Target, Aminopeptidase N: MSGPSQPKVVDEEWSDERVQGFLALLPRDETDPDYHVLRQAYEYMLARDYARFVAYFAEAGRNINALSPEGETMLDRVAEHARGAEYAQILRDAGGKKAAEL

Starting design, a 66-residue minibinder: SPFREMLQELKEELEELIREGDDLEEAIAVLERAAEAVFDEYPGQFDEIIEVFHELFEMLWERMNQ

Computed backbone of the complex, before any changes:
Amino acid sequence: MSGPSQPKVVDEEWSDERVQGFLALLPRDETDPDYHVLRQAYEYMLARDYARFVAYFAEAGRNINALSPEGETMLDRVAEHARGAEYAQILRDAGGKKAAEL
Amino acid sequence: SPFREMLQELKEELEELIREGDDLEEAIAVLERAAEAVFDEYPGQFDEIIEVFHELFEMLWERMNQ
């Protein structure tokens, strides 16, 4: 008997290779590369994988408080989302601040 | 709802691009633009949007590593 036709909610963590690979993503415009990868990871990763990503991001010396073209940090953006509290805590634990706090 | 219908249609279009497209770099670029646009336009719908894009990226990743 075949299993489910397609995965739905996946409980498995992404591999380190997949998570760390986001550090190499480049923006297609003049967005700060540090902001870009924080946003790309946020848009694809569940919270536990995002926590691992942010740890690698910080270990690499990248700027958690990089600004978007609109002058917002990633923490500012996450705060706009209704269910972003866990992601916001991940960013704060790594030194993330809102732009007004800089 | 119009949002859920839009999101389902977008998901199906992107799945087709990822599965059947000849140009993987184009699929990556289209996915990036689509995610950015939808998250920007519908910030109150995070749970529904992330579920879709998380799944789409898993499909893209599988294709990238074949």
């Amino acid at each position: 008997m075949s299993g489910p036709s397609q995965p739905k909610v996946v409980d498995e963590e992404w591999s380190d290779e997949r998570v760390q690979g986001f550090l190499a993503l480049l923006p297609r415009d003049e967005t700060d590369p540090d902001y870009h990868v924080l946003r790309q990871a946020y848009e694809y990763m569940l919270a536990r994988d995002y926590a691992r990503f942010v740890a690698y991001f910080a270990e690499a010396g990248r700027n958690i408080n990089a600004l978007s073209p609109e002058g917002e940090t990633m923490l500012d953006r996450v705060a706009e989302h209704a269910r972003g509290a866990e992601y916001a805590q991940i960013l704060r634990d790594a030194g993330g601040k809102k732009a007004a706090e800089l | 709802s119009p949002f859920r219908e839009m999101l389902q249609e977008l998901k199906e279009e992107l799945e087709e691009l990822i599965r059947e497209g000849d140009d993987l770099e184009e699929a990556i670029a289209v996915l990036e633009r689509a995610a950015e646009a939808v998250f920007d336009e519908y910030p109150g719908q995070f749970d529904e949007i992330i579920e879709v894009f998380h799944e789409l990226f898993e499909m893209l990743w599988e294709r990238m590593n074949q």

Every structure and binding outcome below is a computed prediction, and none has been measured.

## Mutant 1: positions 31 and 57

The binder takes L to W at position 31 and F to S at position 57. Set against the starting design, its predicted affinity comes out far behind. Originally, L31 in helix 2 rests on target Y44, and F57 in helix 3 sits among target W14, R18, F22 and Y44. The mutant cannot be placed reliably on the target. Serine may leave the aromatic patch uncovered, or tryptophan may crowd it, but the two effects cannot be separated. The starting design remains the working design.

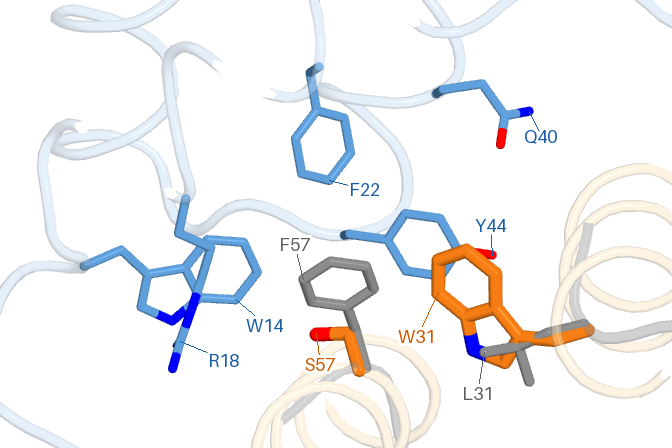
L to W at position 31 and F to S at position 57, laid onto the earlier pose, with old side chains gray, new ones orange and target W14, R18, F22, Q40 and Y44 blue. Throughout, dashed lines are the polar contacts of just the one model drawn; the text goes by what most predictions agree on, which may be fewer bonds.

## Mutant 2: position 40

With D to S at position 40, predicted binding deteriorates sharply. D40 in helix 2 forms salt bridges with target R39 and R77, while the mutant has no dependable bound model. A neutral hydroxyl is probably a poor substitute for a carboxylate beside these arginines. D40 stays.

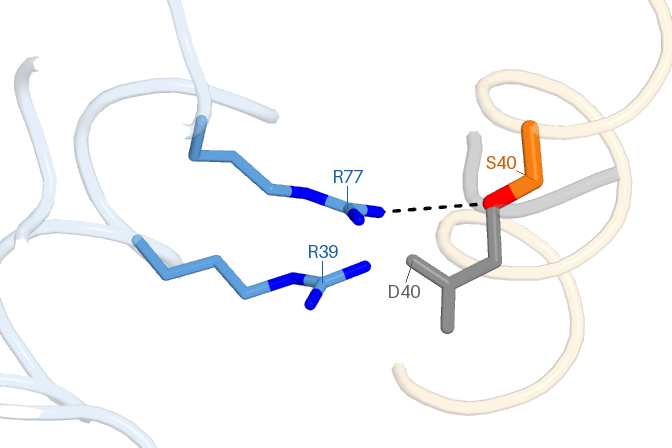
D to S at position 40, with target R39 and R77.

## Mutant 3: position 54

The mutant with H to L at position 54 is predicted to lose much of its affinity. H54 in helix 3 lies against target W14 and L46 and hydrogen-bonds to W14. With leucine, the binder's placement becomes uncertain. Leucine offers neither a flat ring nor a hydrogen-bonding side chain, and either lack could matter. H54 is retained.

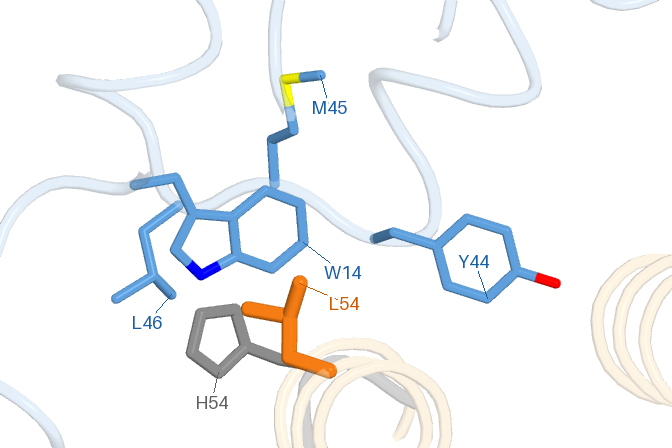
H to L at position 54, laid onto the earlier pose, with target W14, Y44, M45 and L46.

## Mutant 4: positions 36 and 57

The replacements are E to D at position 36 and F to W at position 57. Modelled affinity comes out ahead of the working design. In helix 2, D36 keeps the packing and salt bridge with target R39, though it loses a backbone hydrogen bond there and sits near the like charge of target E43. W57 still meets target W14, F22 and Y44, and trades R18 for L25. The larger ring may cover this hydrophobic patch better, but neither replacement is tested alone. Both are carried forward.

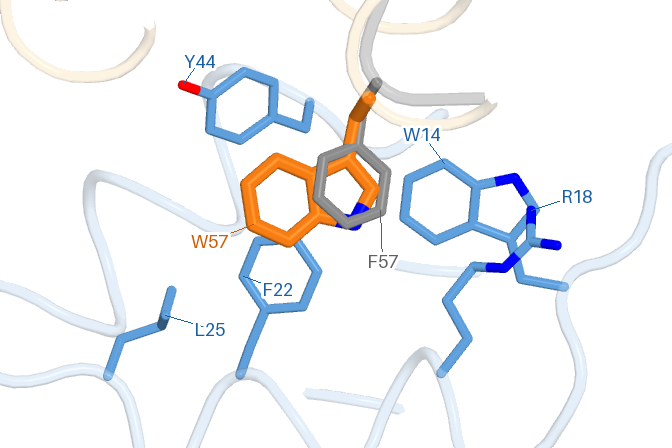
F to W at position 57, with target W14, R18, F22, L25 and Y44.

## Mutant 5: position 50

For I to R at position 50, binding is predicted to improve. I50 in helix 3 leans on target E43 and Y44. R50 lies against target Y42, Y44 and Y87, hydrogen-bonding to both the backbone and side chain of Y42. Its long stem and polar tip seem well suited to tyrosines. This apparently outweighs the packing lost between binder L31 and target Y44, and between binder F46 and target Y42 and Y87. R50 joins the working design.

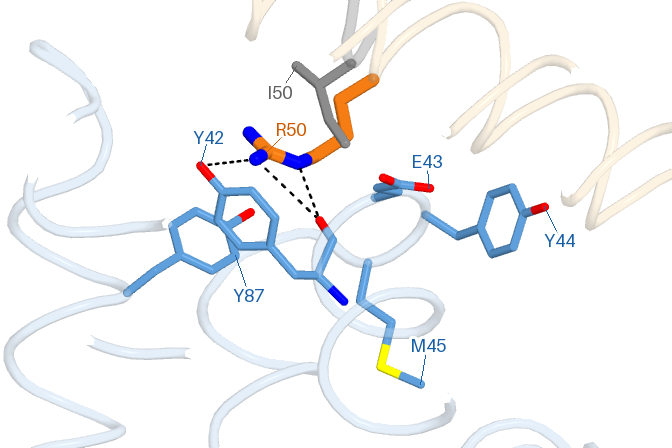
I to R at position 50, with target Y42, E43, Y44, M45 and Y87.

## Mutant 6: position 39

With F to R at position 39, the binder loses a great deal of predicted affinity. F39 in helix 2 presses against target E43. Arginine could in principle pair with that glutamate, yet no convincing complex emerges. The site may need hydrophobic packing more than an opposite charge. F39 stays.

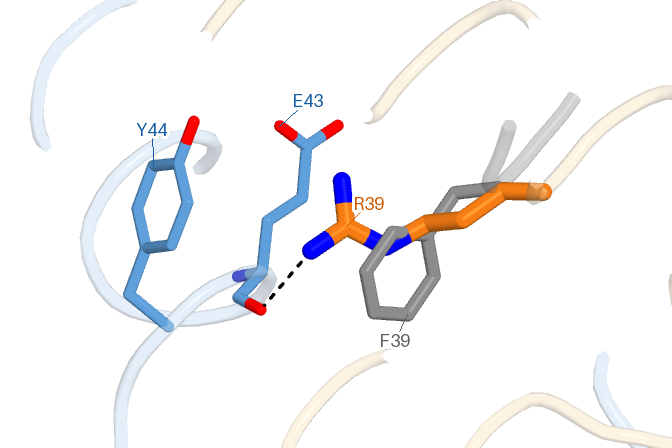
F to R at position 39, with target E43 and Y44.

## Mutant 7: position 55

After E to Q at position 55, computed affinity comes out about even with the working design. Neither side chain holds a lasting target contact from this helix 3 position, so its charge probably matters little. Binder L31 regains its contact with target Y44 to no evident benefit. The replacement is not kept.

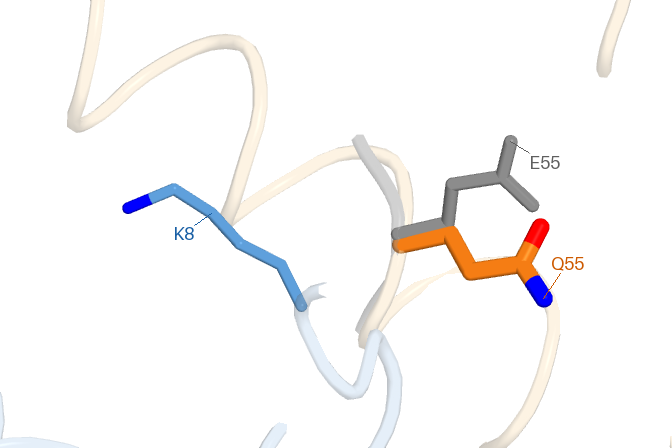
E to Q at position 55, with target K8.

## Mutant 8: positions 39 and 50

For F to Y at position 39 together with R to A at position 50, modelled binding deteriorates severely. The mutant's placement is too uncertain to read contacts from. Alanine cannot reproduce the interactions of R50 with the target tyrosines, while tyrosine adds a hydroxyl to the ring that meets target E43. Either could contribute, and both are dropped.

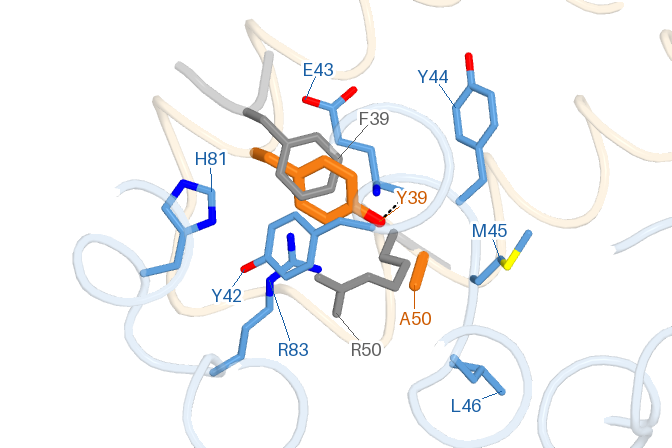
F to Y at position 39 and R to A at position 50, with target residues including Y42, E43, Y44 and H81.

## Mutant 9: positions 28 and 58

The mutant with I to M at position 28 and E to M at position 58 is expected to lose affinity. Position 28 in helix 2 only grazes the target, at L25 before and R28 after. In helix 3, E58 hydrogen-bonds to target W14 and forms a salt bridge with target R18, whereas M58 keeps only the packing against W14. Losing those polar contacts may be the cost, although this replacement is not isolated. A new salt bridge from binder E32 to target R28 does not compensate. Neither replacement is kept.

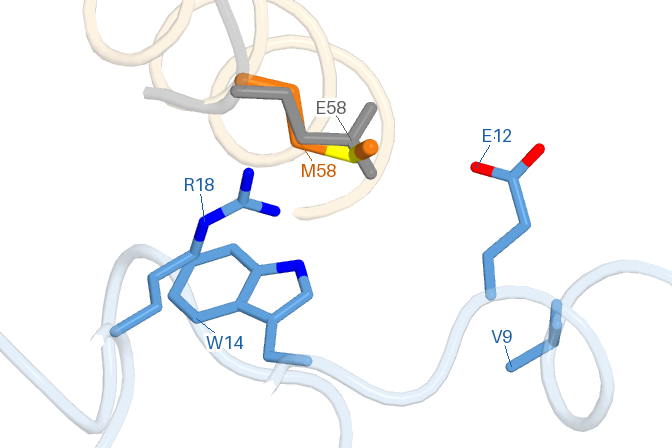
E to M at position 58, with target V9, E12, W14 and R18.

## Mutant 10: position 39

With F to K at position 39, predicted affinity comes out far behind the working design. The ring that rests on target E43 is gone and, as with arginine, no reliable bound arrangement appears. This again suggests that a flexible, positive side chain cannot stand in for phenylalanine. F39 remains.

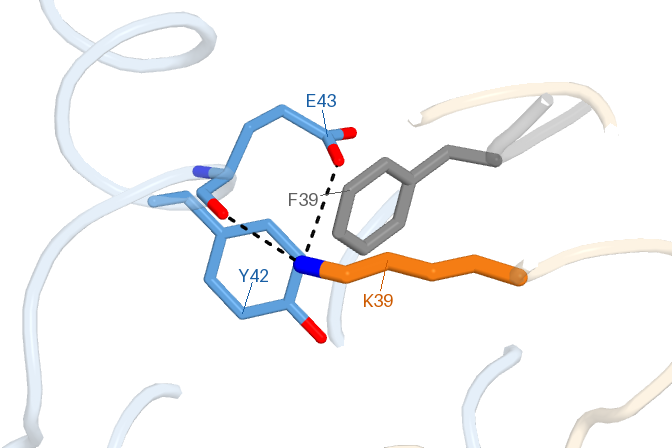
F to K at position 39, with target Y42 and E43.

## Mutant 11: position 47

For D to Q at position 47, computed binding deteriorates. Both side chains, early in helix 3, lie against target R83, so the contacts do not explain the difference. Losing a negative charge beside an arginine is a plausible cause. D47 stays.

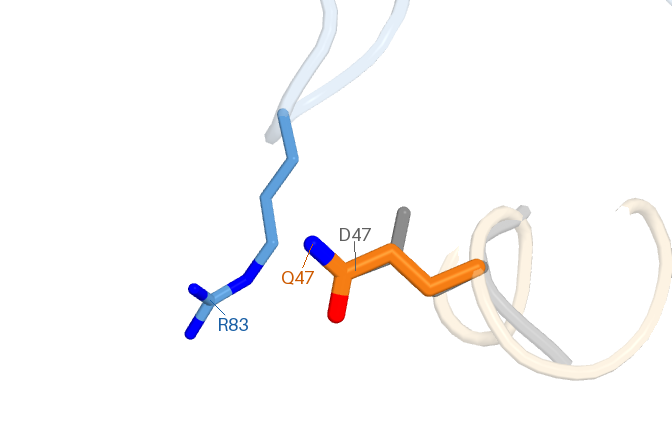
D to Q at position 47, with target R83.

## Mutant 12: position 55

The mutant with E to D at position 55 roughly keeps its predicted affinity. E55 has no stable partner and D55 merely brushes target V9. As with glutamine, the result fits a position at the margin of the interface. The working design keeps E55.

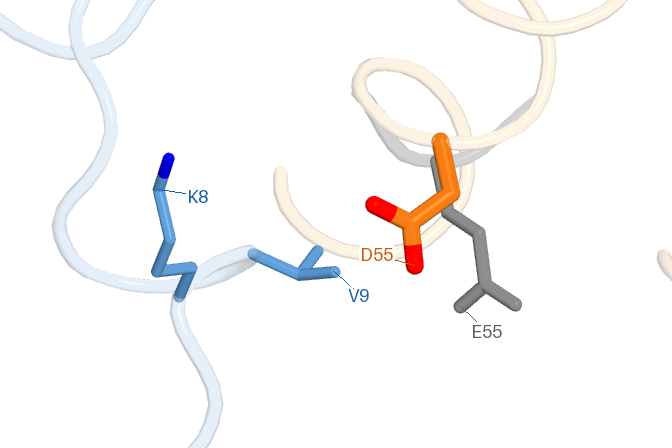
E to D at position 55, with target K8 and V9.

## Mutant 13: position 58

After E to S at position 58, modelled affinity comes out ahead of the working design. Serine gives up the glutamate's contacts with target W14 and makes a hydrogen bond to target R18 in place of the salt bridge. These changes do not readily explain a gain. A small polar residue may fit more easily while still engaging R18, which methionine does not engage. S58 is carried forward.

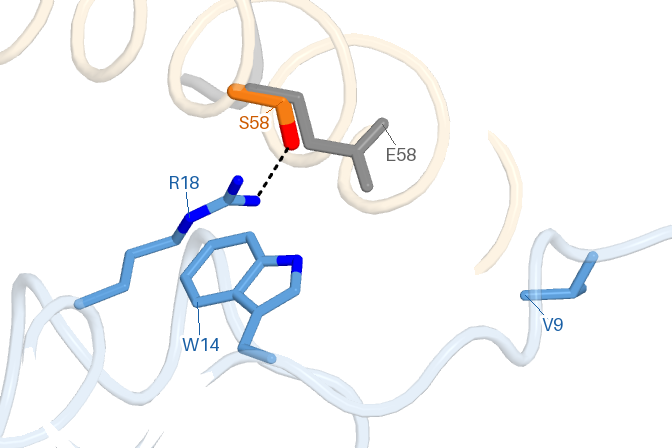
E to S at position 58, with target V9, W14 and R18.

## Mutant 14: position 53

For F to W at position 53, binding is predicted to deteriorate greatly. Both rings reach target Y44 from helix 3. In the mutant, binder A35 loses its contact with Y44, while binder R50 gains hydrogen bonds to target Y87 and the M45 backbone. The bulkier ring may disturb how the helices sit around Y44, though the contacts hardly account for so large a drop. F53 is retained.

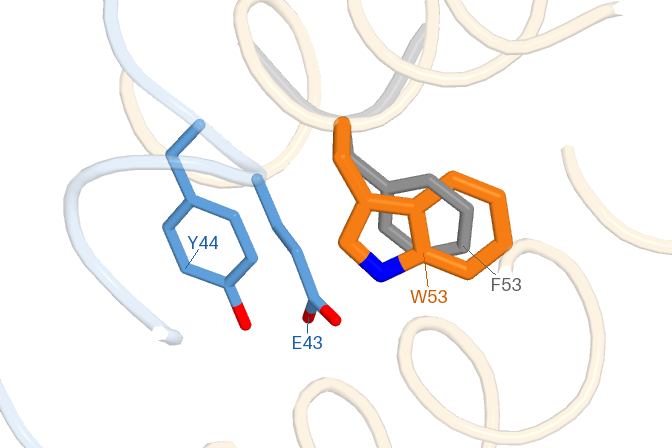
F to W at position 53, with target E43 and Y44.

## Mutant 15: position 46

With F to T at position 46, the binder gains predicted affinity. At the start of helix 3, T46 preserves the contact with target H81 and adds a hydrogen bond to the backbone of target A82. Binder P43 now makes a backbone-to-backbone hydrogen bond with A82, and binder A35 and F39 gain packing against target E43 and Y42, respectively. The smaller residue probably lets this end of the binder settle closer to the target loop. T46 enters the working design.

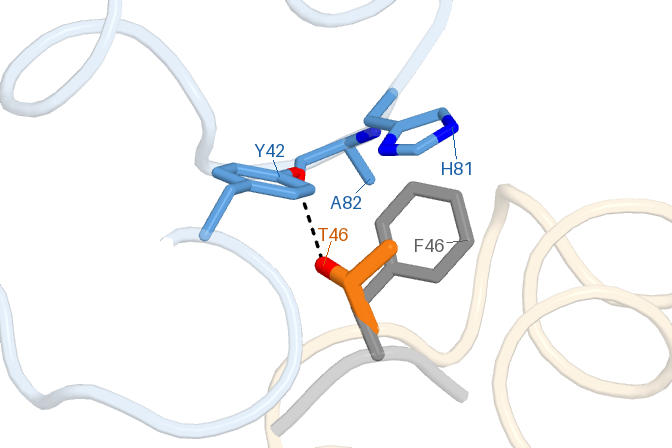
F to T at position 46, with target Y42, H81 and A82.

## Mutant 16: position 28

With I to E at position 28, expected affinity comes out about level with the working design. Like isoleucine, E28 skims target L25, and it also lightly touches target R28. Binder E32 gains a salt bridge to that arginine, while binder A35 and R50 lose packing against target E43 and Y44, respectively. These shifts may cancel out. I28 stays.

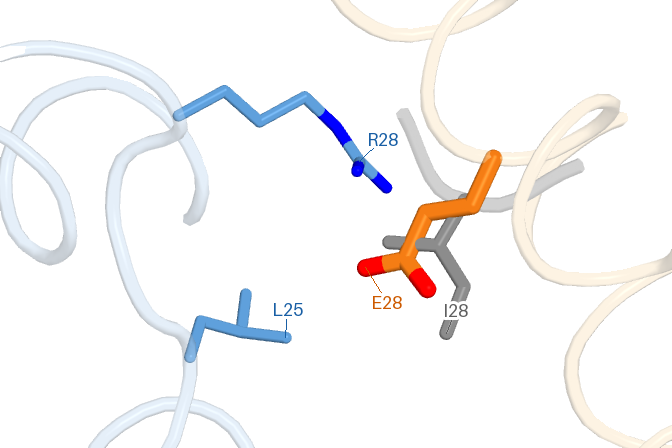
I to E at position 28, with target L25 and R28.

## Mutant 17: position 50

For R to Q at position 50, predicted binding deteriorates steeply. Q50 hydrogen-bonds to the backbones of target Y42 and M45 and to target R83 and Y87. However, it rests against R83 and loses the arginine's packing with target Y42, Y44 and Y87. Since isoleucine, which offers only packing, also trails arginine, the site seems to favor tyrosine packing and hydrogen bonds together. R50 is retained.

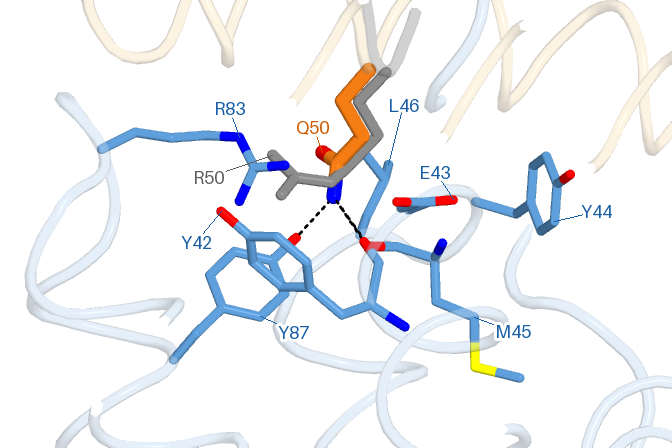
R to Q at position 50, with target residues including Y42, Y44, M45, R83 and Y87.

## Final design

Mutant 15 ranks best overall, with a confidently modelled interface and predicted binding far better than that of the starting design. It carries E to D at position 36, F to T at position 46, I to R at position 50, F to W at position 57 and E to S at position 58.

Final sequence: SPFREMLQELKEELEELIREGDDLEEAIAVLERAADAVFDEYPGQTDEIREVFHELWSMLWERMNQ

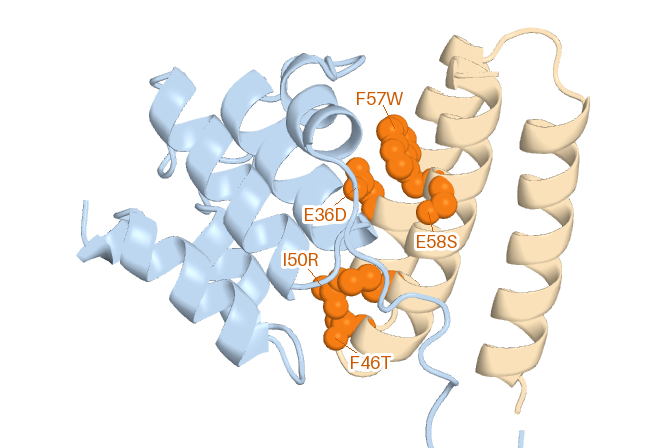
The final complex, with the target pale blue, the binder pale orange and the side chains that differ from the start as orange spheres.

## What the target wants

The predictions favor a row of rings along helix 3: binder F53 on target Y44, binder H54 hydrogen-bonded to target W14, and binder W57 across target W14, F22, L25 and Y44. Tryptophan at position 57 is supported only in combination with D36. Near the start of this helix, they favor arginine at position 50 among the target tyrosines and the small, polar threonine at position 46 beside the target's H81 and A82. Serine suits position 58, next to target R18.

On helix 2, the models favor phenylalanine at position 39. They also pair acidic binder residues with target arginines: D36 with R39, D40 with R39 and R77, and, from helix 3, D47 with R83.

The predictions argue against neutralizing position 40 or 47, a positive charge at 39, glutamine at 50, tryptophan at 53 and leucine at 54. Binder positions 28 and 55 lie at the edge of the interface, where the single replacements tried make little difference to predicted affinity.